Engineer: The site on this bacterial DUF971 domain-containing protein mixes nonpolar and polar groups. A binder must displace water from both, covering the first snugly and finding partners for the second. Ours is a helical minibinder of 88 residues.

The target sequence: MKTPIKIERIEGAGVKIKWNSGEENLLGFETLRTHCPCATCREKRGDSSHSKPITGGTSLLKVIEHTKDEELKLNQIRLIGNYAIGLDWADGHSTGIYTFQYLNELTERA

The starting binder: SYLLDAVAPLGPDILDLILEQLAADEDADEALEDFLRHLREMRREARRRLRRAGGAERRRLERIERAIDRNIARAEAILRRMRARKAS

Structure prediction before any mutation:
């Protein structure tokens, strides 16, 4: 199984992963956000069960307005055990837990 | 454990999703073992918290505990199948 030995946020681009195989891949922020494995992905497919989470369809409060750039701006990467990471986005989403296997699958789809 | 604290706000379905992702890779037996170890630790901590919990917190912990138990049983079965294939 591939496991990351380095995970790095690249400003304006995505998450760069160096694998124990020696391979390096870059996953763009849009790819990561669009393929989030949590309920957020179901919401983006028009599932009405999303009506609560982001504050009313996230148009909430557009007092300062979340832009597409904020939805795609990654604030933090959290390590979860030895098998996954969590991603915290600038618009307040922190719902995705991405296994290392899932991350590798995403690199193969790019 | 920190994983229980990370899972609690996201809901118990995230455990099912993690297991499905790990199970999709037949070479993920070591990661699945690590997840199984974490599930057992989370079960101990959840049971510890349930001894003092009431109200909505208790109901939430009970839902999480049921998801933990379900995922332990499933992870154990998957891991047994992975090990059997490698031994043959």
């Amino acid at each position: 199984m591939k496991t990351p030995i380095k995970i790095e946020r690249i400003e304006g681009a995505g998450v760069k992963i160096k694998w124990n195989s020696g391979e390096e891949n870059l996953l763009g922020f849009e790819t990561l956000r669009t393929h989030c494995p949590c309920a957020t992905c179901r919401e983006k497919r028009g599932d009405s069960s999303h009506s609560k989470p982001i504050t009313g369809g996230t148009s909430l409060l557009k007092v300062i307005e979340h832009t597409k750039d904020e939805e795609l701006k990654l604030n933090q990467i959290r390590l979860i055990g030895n098998y996954a990471i969590g991603l915290d986005w600038a618009d307040g989403h922190s719902t995705g837990i991405y296994t290392f296997q899932y991350l590798n699958e995403l690199t193969e789809r790019a | 454990s920190y994983l229980l604290d990370a899972v609690a706000p996201l809901g118990p379905d995230i455990l099912d999703l993690i297991l499905e992702q790990l199970a999709a890779d037949e070479d993920a037996d070591e990661a699945l073992e690590d997840f199984l170890r974490h599930l057992r630790e989370m079960r101990r901590e959840a049971r510890r918290r349930l001894r003092r919990a009431g109200g909505a917190e208790r109901r939430r912990l009970e839902r999480i505990e049921r998801a933990i138990d379900r995922n332990i049983a499933r992870a154990e079965a998957i891991l047994r199948r992975m090990r059997a294939r490698k031994a043959s």

Analyst: Every structure and binding effect here is a model prediction, not a measurement. Each mutant is compared with the parent, the best design so far. The starting binder has no reliable placement on the target, so its contacts are unknown.

Engineer: What does Phe35Leu do, in the binder's third helix?

Analyst: It is expected to be a weaker binder. Leucine gives up an aromatic ring, but with neither version reliably placed, the cause is unclear.

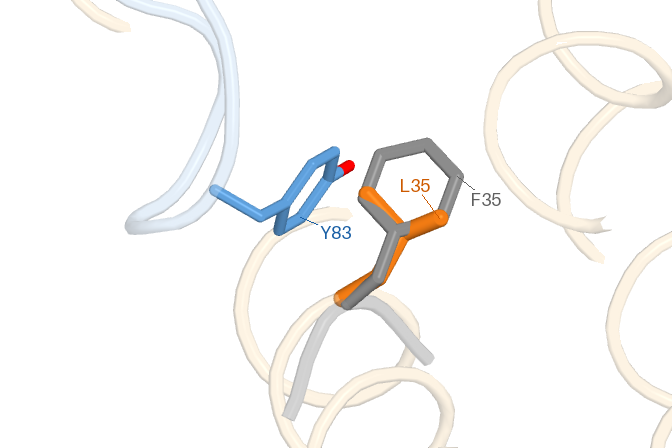
Phe35Leu near target Tyr83, with the old side chain gray, the new one orange and target residues blue. Dashes in these pictures mark polar contacts in a single prediction; the text counts only contacts that most of the models share.

Engineer: How about Asp25Leu, in the loop after the second helix?

Analyst: Trading that charge for a hydrophobic group is predicted to impair binding. No dependable pose emerges to explain it.

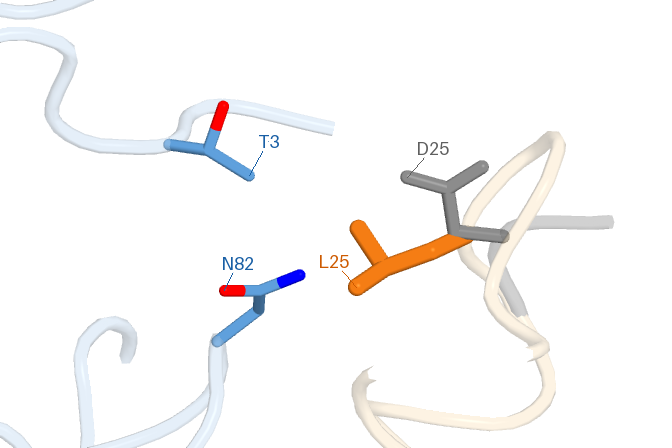
Asp25Leu with target Thr3 and Asn82.

Engineer: And Asp25His with Ile18Thr, in the second helix?

Analyst: The modelled interaction gets weaker. The placement remains uncertain, and neither mutation can be singled out.

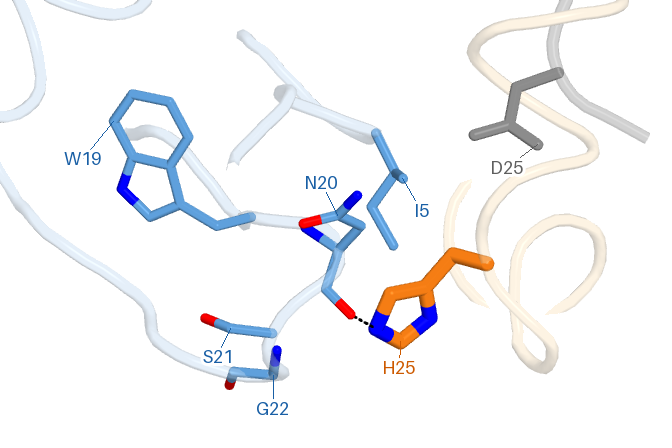
Asp25His with target Ile5, Trp19 and Asn20.

Engineer: What about Ile18Tyr alone?

Analyst: It is expected to hurt. Tyrosine is bulkier and more polar, though no trustworthy contacts show whether that matters.

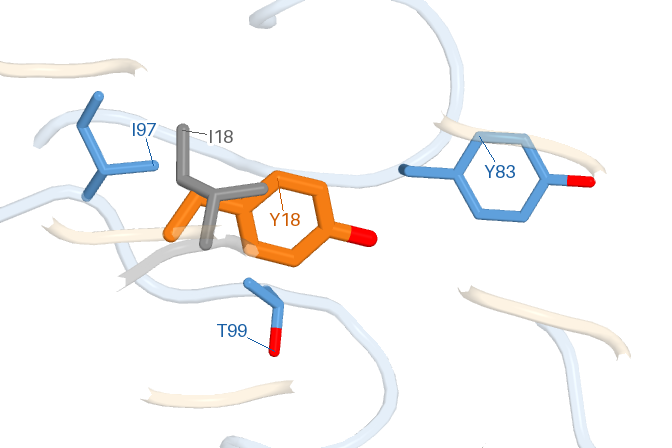
Ile18Tyr with target Tyr83, Ile97 and Thr99.

Engineer: Suppose Ile18Tyr comes with Ala28Gln, in the loop.

Analyst: That is also expected to be a weaker binder than the parent, and its position stays unresolved.

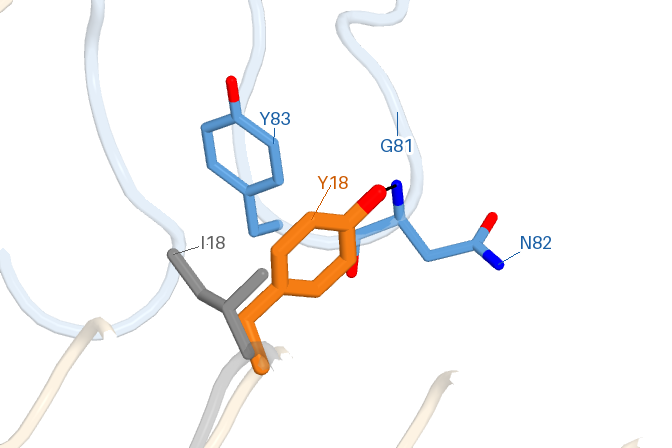
Ile18Tyr with target Gly81, Asn82 and Tyr83.

Engineer: What happens with Ile14Thr and Leu22Gly, both in the second helix?

Analyst: They are predicted to impair binding. Both remove hydrophobic surface, and glycine tends to loosen helices, but no firm pose supports either explanation.

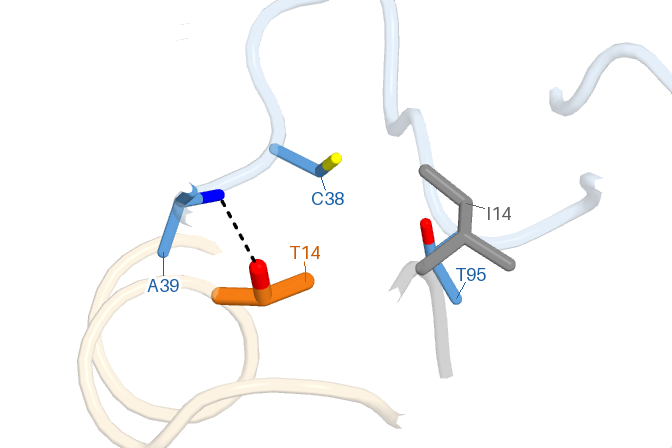
Ile14Thr with target Cys38, Ala39 and Thr95.

Engineer: And Tyr2Ala with Leu3Phe, in the first helix?

Analyst: Predicted binding is about the same. The aromatic ring moves along one position, the placement is still doubtful, and the parent stays.

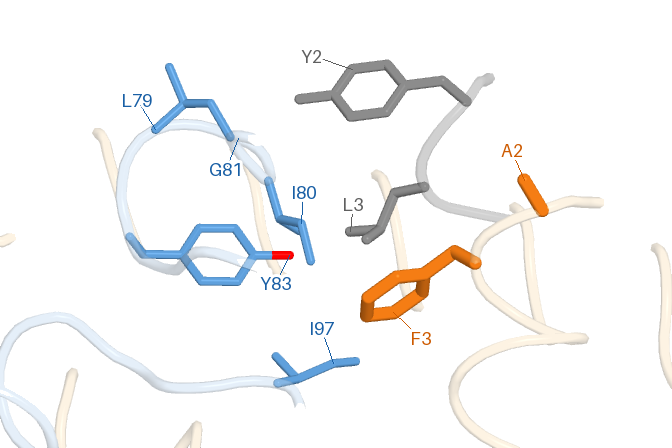
Tyr2Ala and Leu3Phe with target Ile80, Tyr83 and Ile97.

Engineer: What does Phe35Glu do?

Analyst: The modelled interaction gets weaker, again without a settled pose. Since leucine also fares worse there, the ring itself may matter.

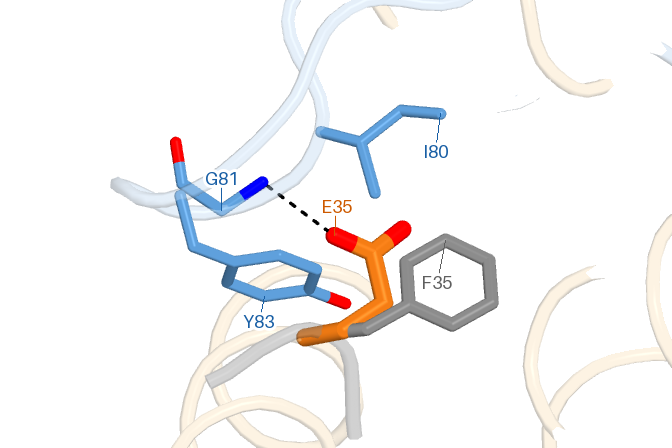
Phe35Glu with target Ile80, Gly81 and Tyr83.

Engineer: How does Gln21Asn fare, in the second helix?

Analyst: It is expected to hurt. The amide remains on a shorter arm, so reach could matter, but there are no reliable contacts to check.

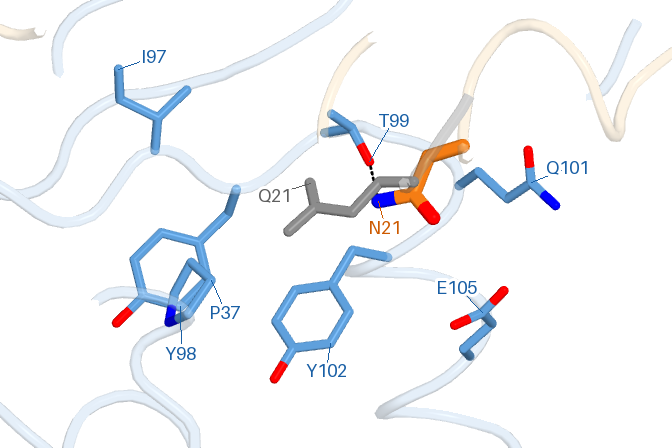
Gln21Asn with target Thr99, Gln101 and Tyr102.

Engineer: What about Ile14Gln with Leu17Ile, in that same helix?

Analyst: This mutant is expected to be a stronger binder and becomes the parent. It has a defined pose. Binder Gln14 hydrogen-bonds to the backbone of target Thr95 and rests against target Ile97, while binder Ile17 lies against target Pro37, Cys38 and Ala39. An amide pairing with loop backbone could help fix the orientation, though the two mutations share the credit.

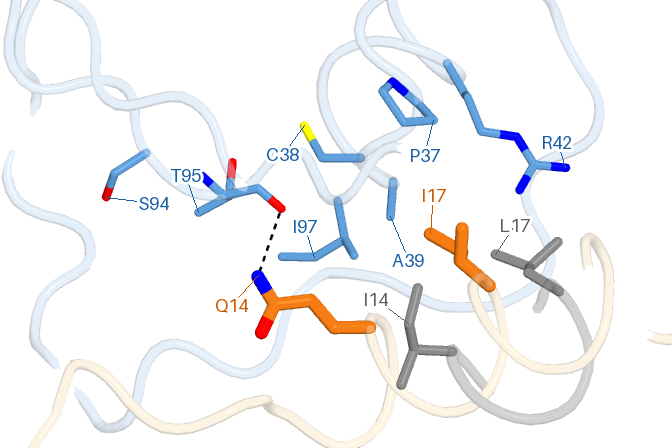
Ile14Gln and Leu17Ile with target Pro37, Cys38, Ala39, Thr95 and Ile97.

Engineer: From there, what do Gln14Phe and Gln21Glu do?

Analyst: Binder Gln14 has the contacts just described, and Gln21 hydrogen-bonds to target Thr99, backbone included, while touching it and target Tyr102. Replacing both is predicted to impair binding severely, and the defined pose disappears. Phenylalanine cannot make the amide's hydrogen bond, and glutamate swaps a donor for a charge. Either could be responsible.

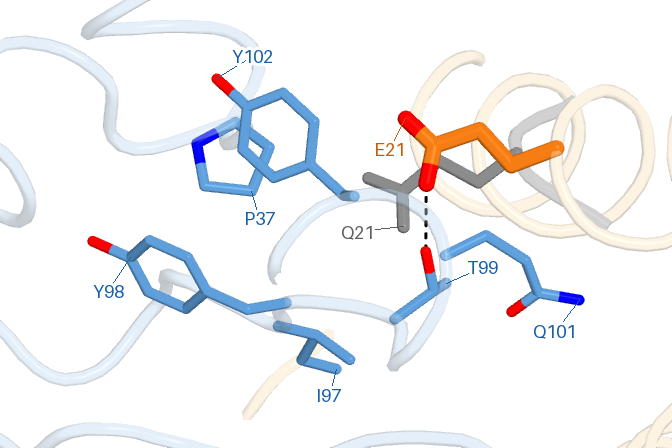
Gln21Glu with target Ile97, Thr99 and Tyr102.

Engineer: And Leu10Asp, in the first helix?

Analyst: Binder Leu10 sits against target Ile80 and Ile97. With aspartate, the modelled interaction gets much stronger, making this the parent. The binder shifts, and its Asp10 touches target Cys38, Ala39 and Thr95. It hydrogen-bonds to the backbones of target Ala39 and Thr40 and to the Thr40 hydroxyl. Those two residues begin a helix, where free backbone NH groups welcome a carboxylate, so this probably works as a helix cap.

Meanwhile, binder Leu3 now covers target Ile97, and binder Gln14 bonds to that residue's backbone. Binder Ile17 leaves target Pro37, Cys38 and Ala39 for Arg42.

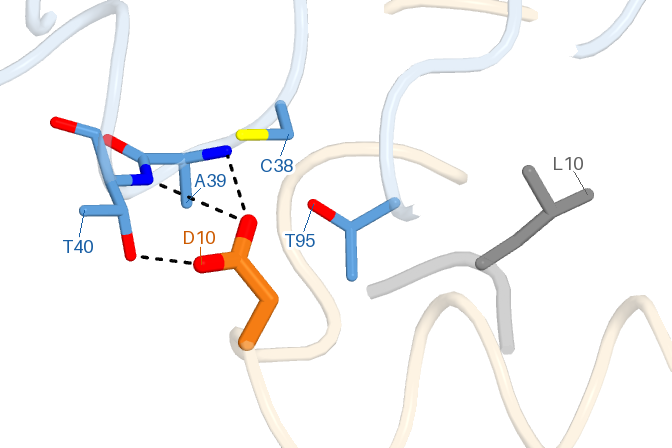
Leu10Asp with target Cys38, Ala39, Thr40 and Thr95.

Engineer: What happens with Leu22Gln and Ala28Tyr?

Analyst: Binder Leu22 leans on target Tyr83, and Ala28 only grazes target Met1. The pair is expected to hurt badly, and the binder no longer has a reliable position. Glutamine may cover the target's ring poorly, or the new tyrosine may crowd the loop. The effects cannot be separated.

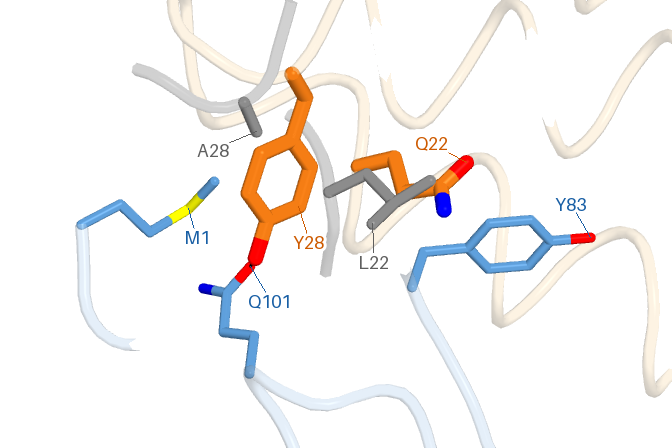
Leu22Gln and Ala28Tyr with target Met1, Tyr83 and Gln101.

Engineer: How about Pro9Lys, in the first helix, with Asp34Thr, in the third?

Analyst: Binder Pro9 has no consistent target contact. Asp34 touches target Gly81, Asn82 and Tyr83 and hydrogen-bonds to the Asn82 backbone. The pair is predicted to improve binding and is carried forward.

Binder Lys9 reaches target Thr95, while Thr34 hydrogen-bonds to the target's Asn82 side chain and fits against Asn82 and Tyr83. Binder Tyr2 gains contact with target Gly86 and Ile97, and Gln14 with target Pro37. Removing proline may relax the helix, and neutral threonine may be easier to bury than aspartate, but neither change is isolated.

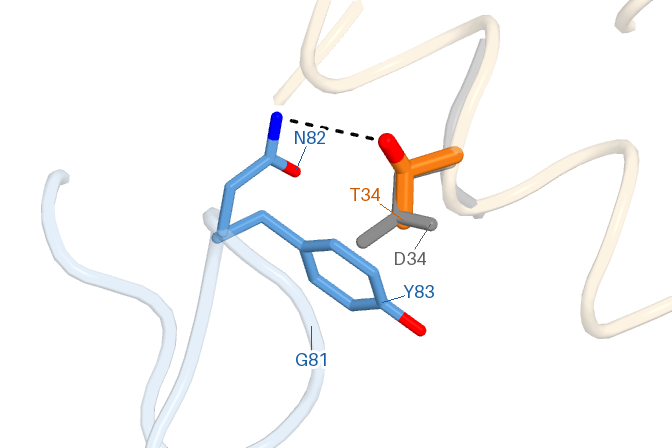
Asp34Thr with target Gly81, Asn82 and Tyr83.

Engineer: What does His38Phe do, in the third helix?

Analyst: Binder His38 nestles against target Ile80 and Tyr83 and hydrogen-bonds to the tyrosine. This mutant is expected to be a weaker binder. Phenylalanine keeps both neighbours and adds target Gly81, but loses the hydrogen bond. That polar pairing seems worth more than the extra surface.

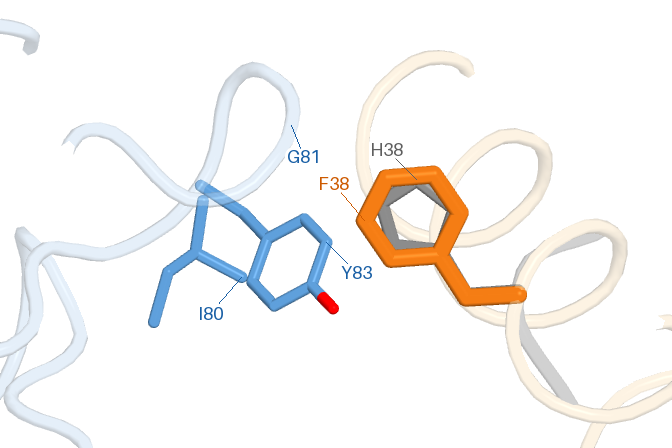
His38Phe with target Ile80, Gly81 and Tyr83.

Engineer: And Ile17Trp with Glu65Leu, in the fourth helix?

Analyst: Binder Ile17 just brushes target Pro37 and Arg42, and Glu65 has no lasting target contact. The modelled interaction is essentially unchanged, so the parent stays. Binder Trp17 spreads over target Pro37, Arg42, Thr99 and Tyr102, while Leu65 still makes no steady contact. Binder Gln21 gains a bond to the target's Tyr102 backbone, but Gln14 loses target Pro37 and Ile18 loses target Thr99. The gains and losses may cancel.

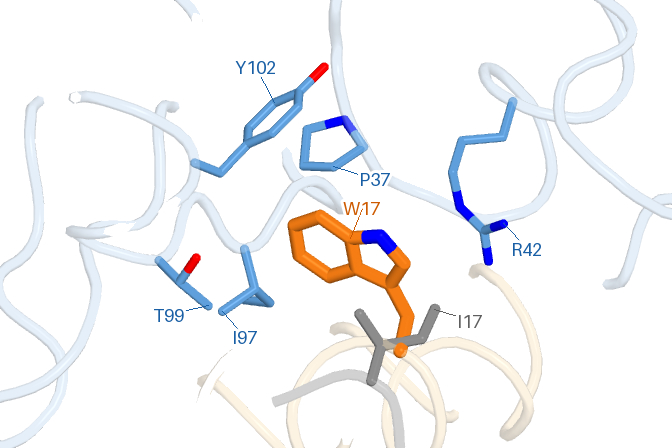
Ile17Trp with target Pro37, Arg42, Thr99 and Tyr102.

Engineer: What about Ile18Leu with Ala31Val, in the third helix?

Analyst: Binder Ile18 spans target Tyr83, Ile97 and Thr99, and Ala31 touches target Met1. Together the mutations are expected to hurt. Of its three partners, binder position 18 keeps only Ile97. Binder Val31 adds target Tyr83 and Leu22 picks up target Thr99, but Gln14 loses target Pro37 and Asp27 loses target Met1. Isoleucine's shape may fit best, consistent with the threonine and tyrosine mutants, although valine could contribute.

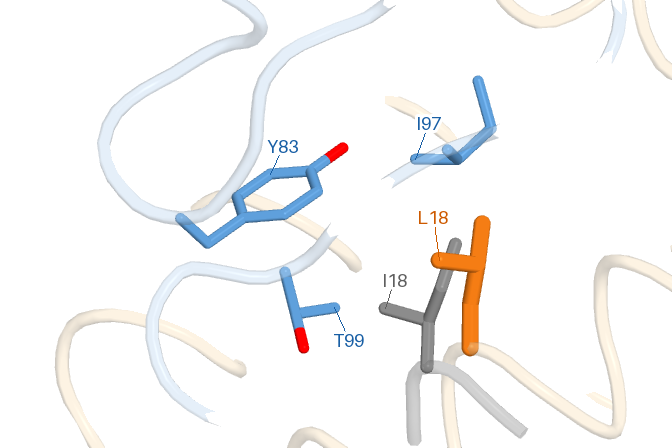
Ile18Leu with target Tyr83, Ile97 and Thr99.

Engineer: Which design comes out best overall?

Analyst: The one carrying Pro9Lys, Leu10Asp, Ile14Gln, Leu17Ile and Asp34Thr. It is expected to be a much stronger binder than the start, with a confidently predicted interface.

Its sequence: SYLLDAVAKDGPDQLDIILEQLAADEDADEALETFLRHLREMRREARRRLRRAGGAERRRLERIERAIDRNIARAEAILRRMRARKAS

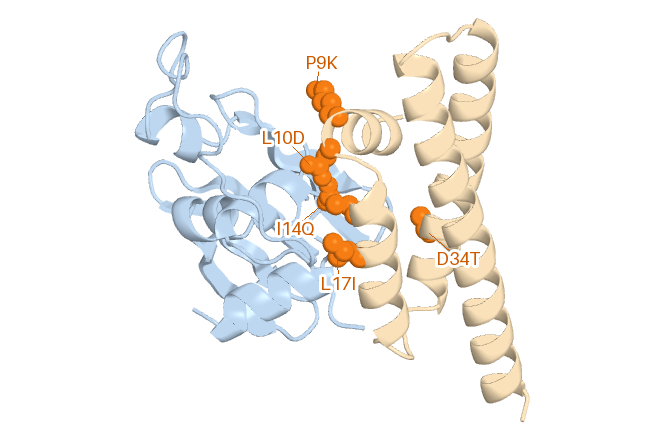
The final complex, with the target pale blue, the binder pale orange and side chains that differ from the start as orange spheres.

Engineer: So what does this target want from a binder?

Analyst: The predictions favor a hydrophobic patch held in register by well-placed hydrogen bonds. The clearest gain is aspartate at binder position 10, facing the backbone of target Ala39 and Thr40. Glutamine suits binder position 14, pairing with the backbone of target Thr95 and Ile97, and position 21, pairing with target Thr99.

For the nonpolar surface, binder Tyr2 and Leu3 cover target Ile80 and Ile97, while binder Ile18, Leu22 and Phe35 gather around target Tyr83. Beside them, the predictions favor polar partners: binder His38 for target Tyr83 and, less certainly, binder Thr34 for target Asn82.

They argue against replacing the hydrogen-bonding residues at binder positions 14 and 38 with phenylalanine, shortening or charging position 21, or disturbing positions 18, 22 and 35, though several of those warnings rest on paired mutations or uncertain poses. Extra bulk at position 17 brings no evident predicted benefit.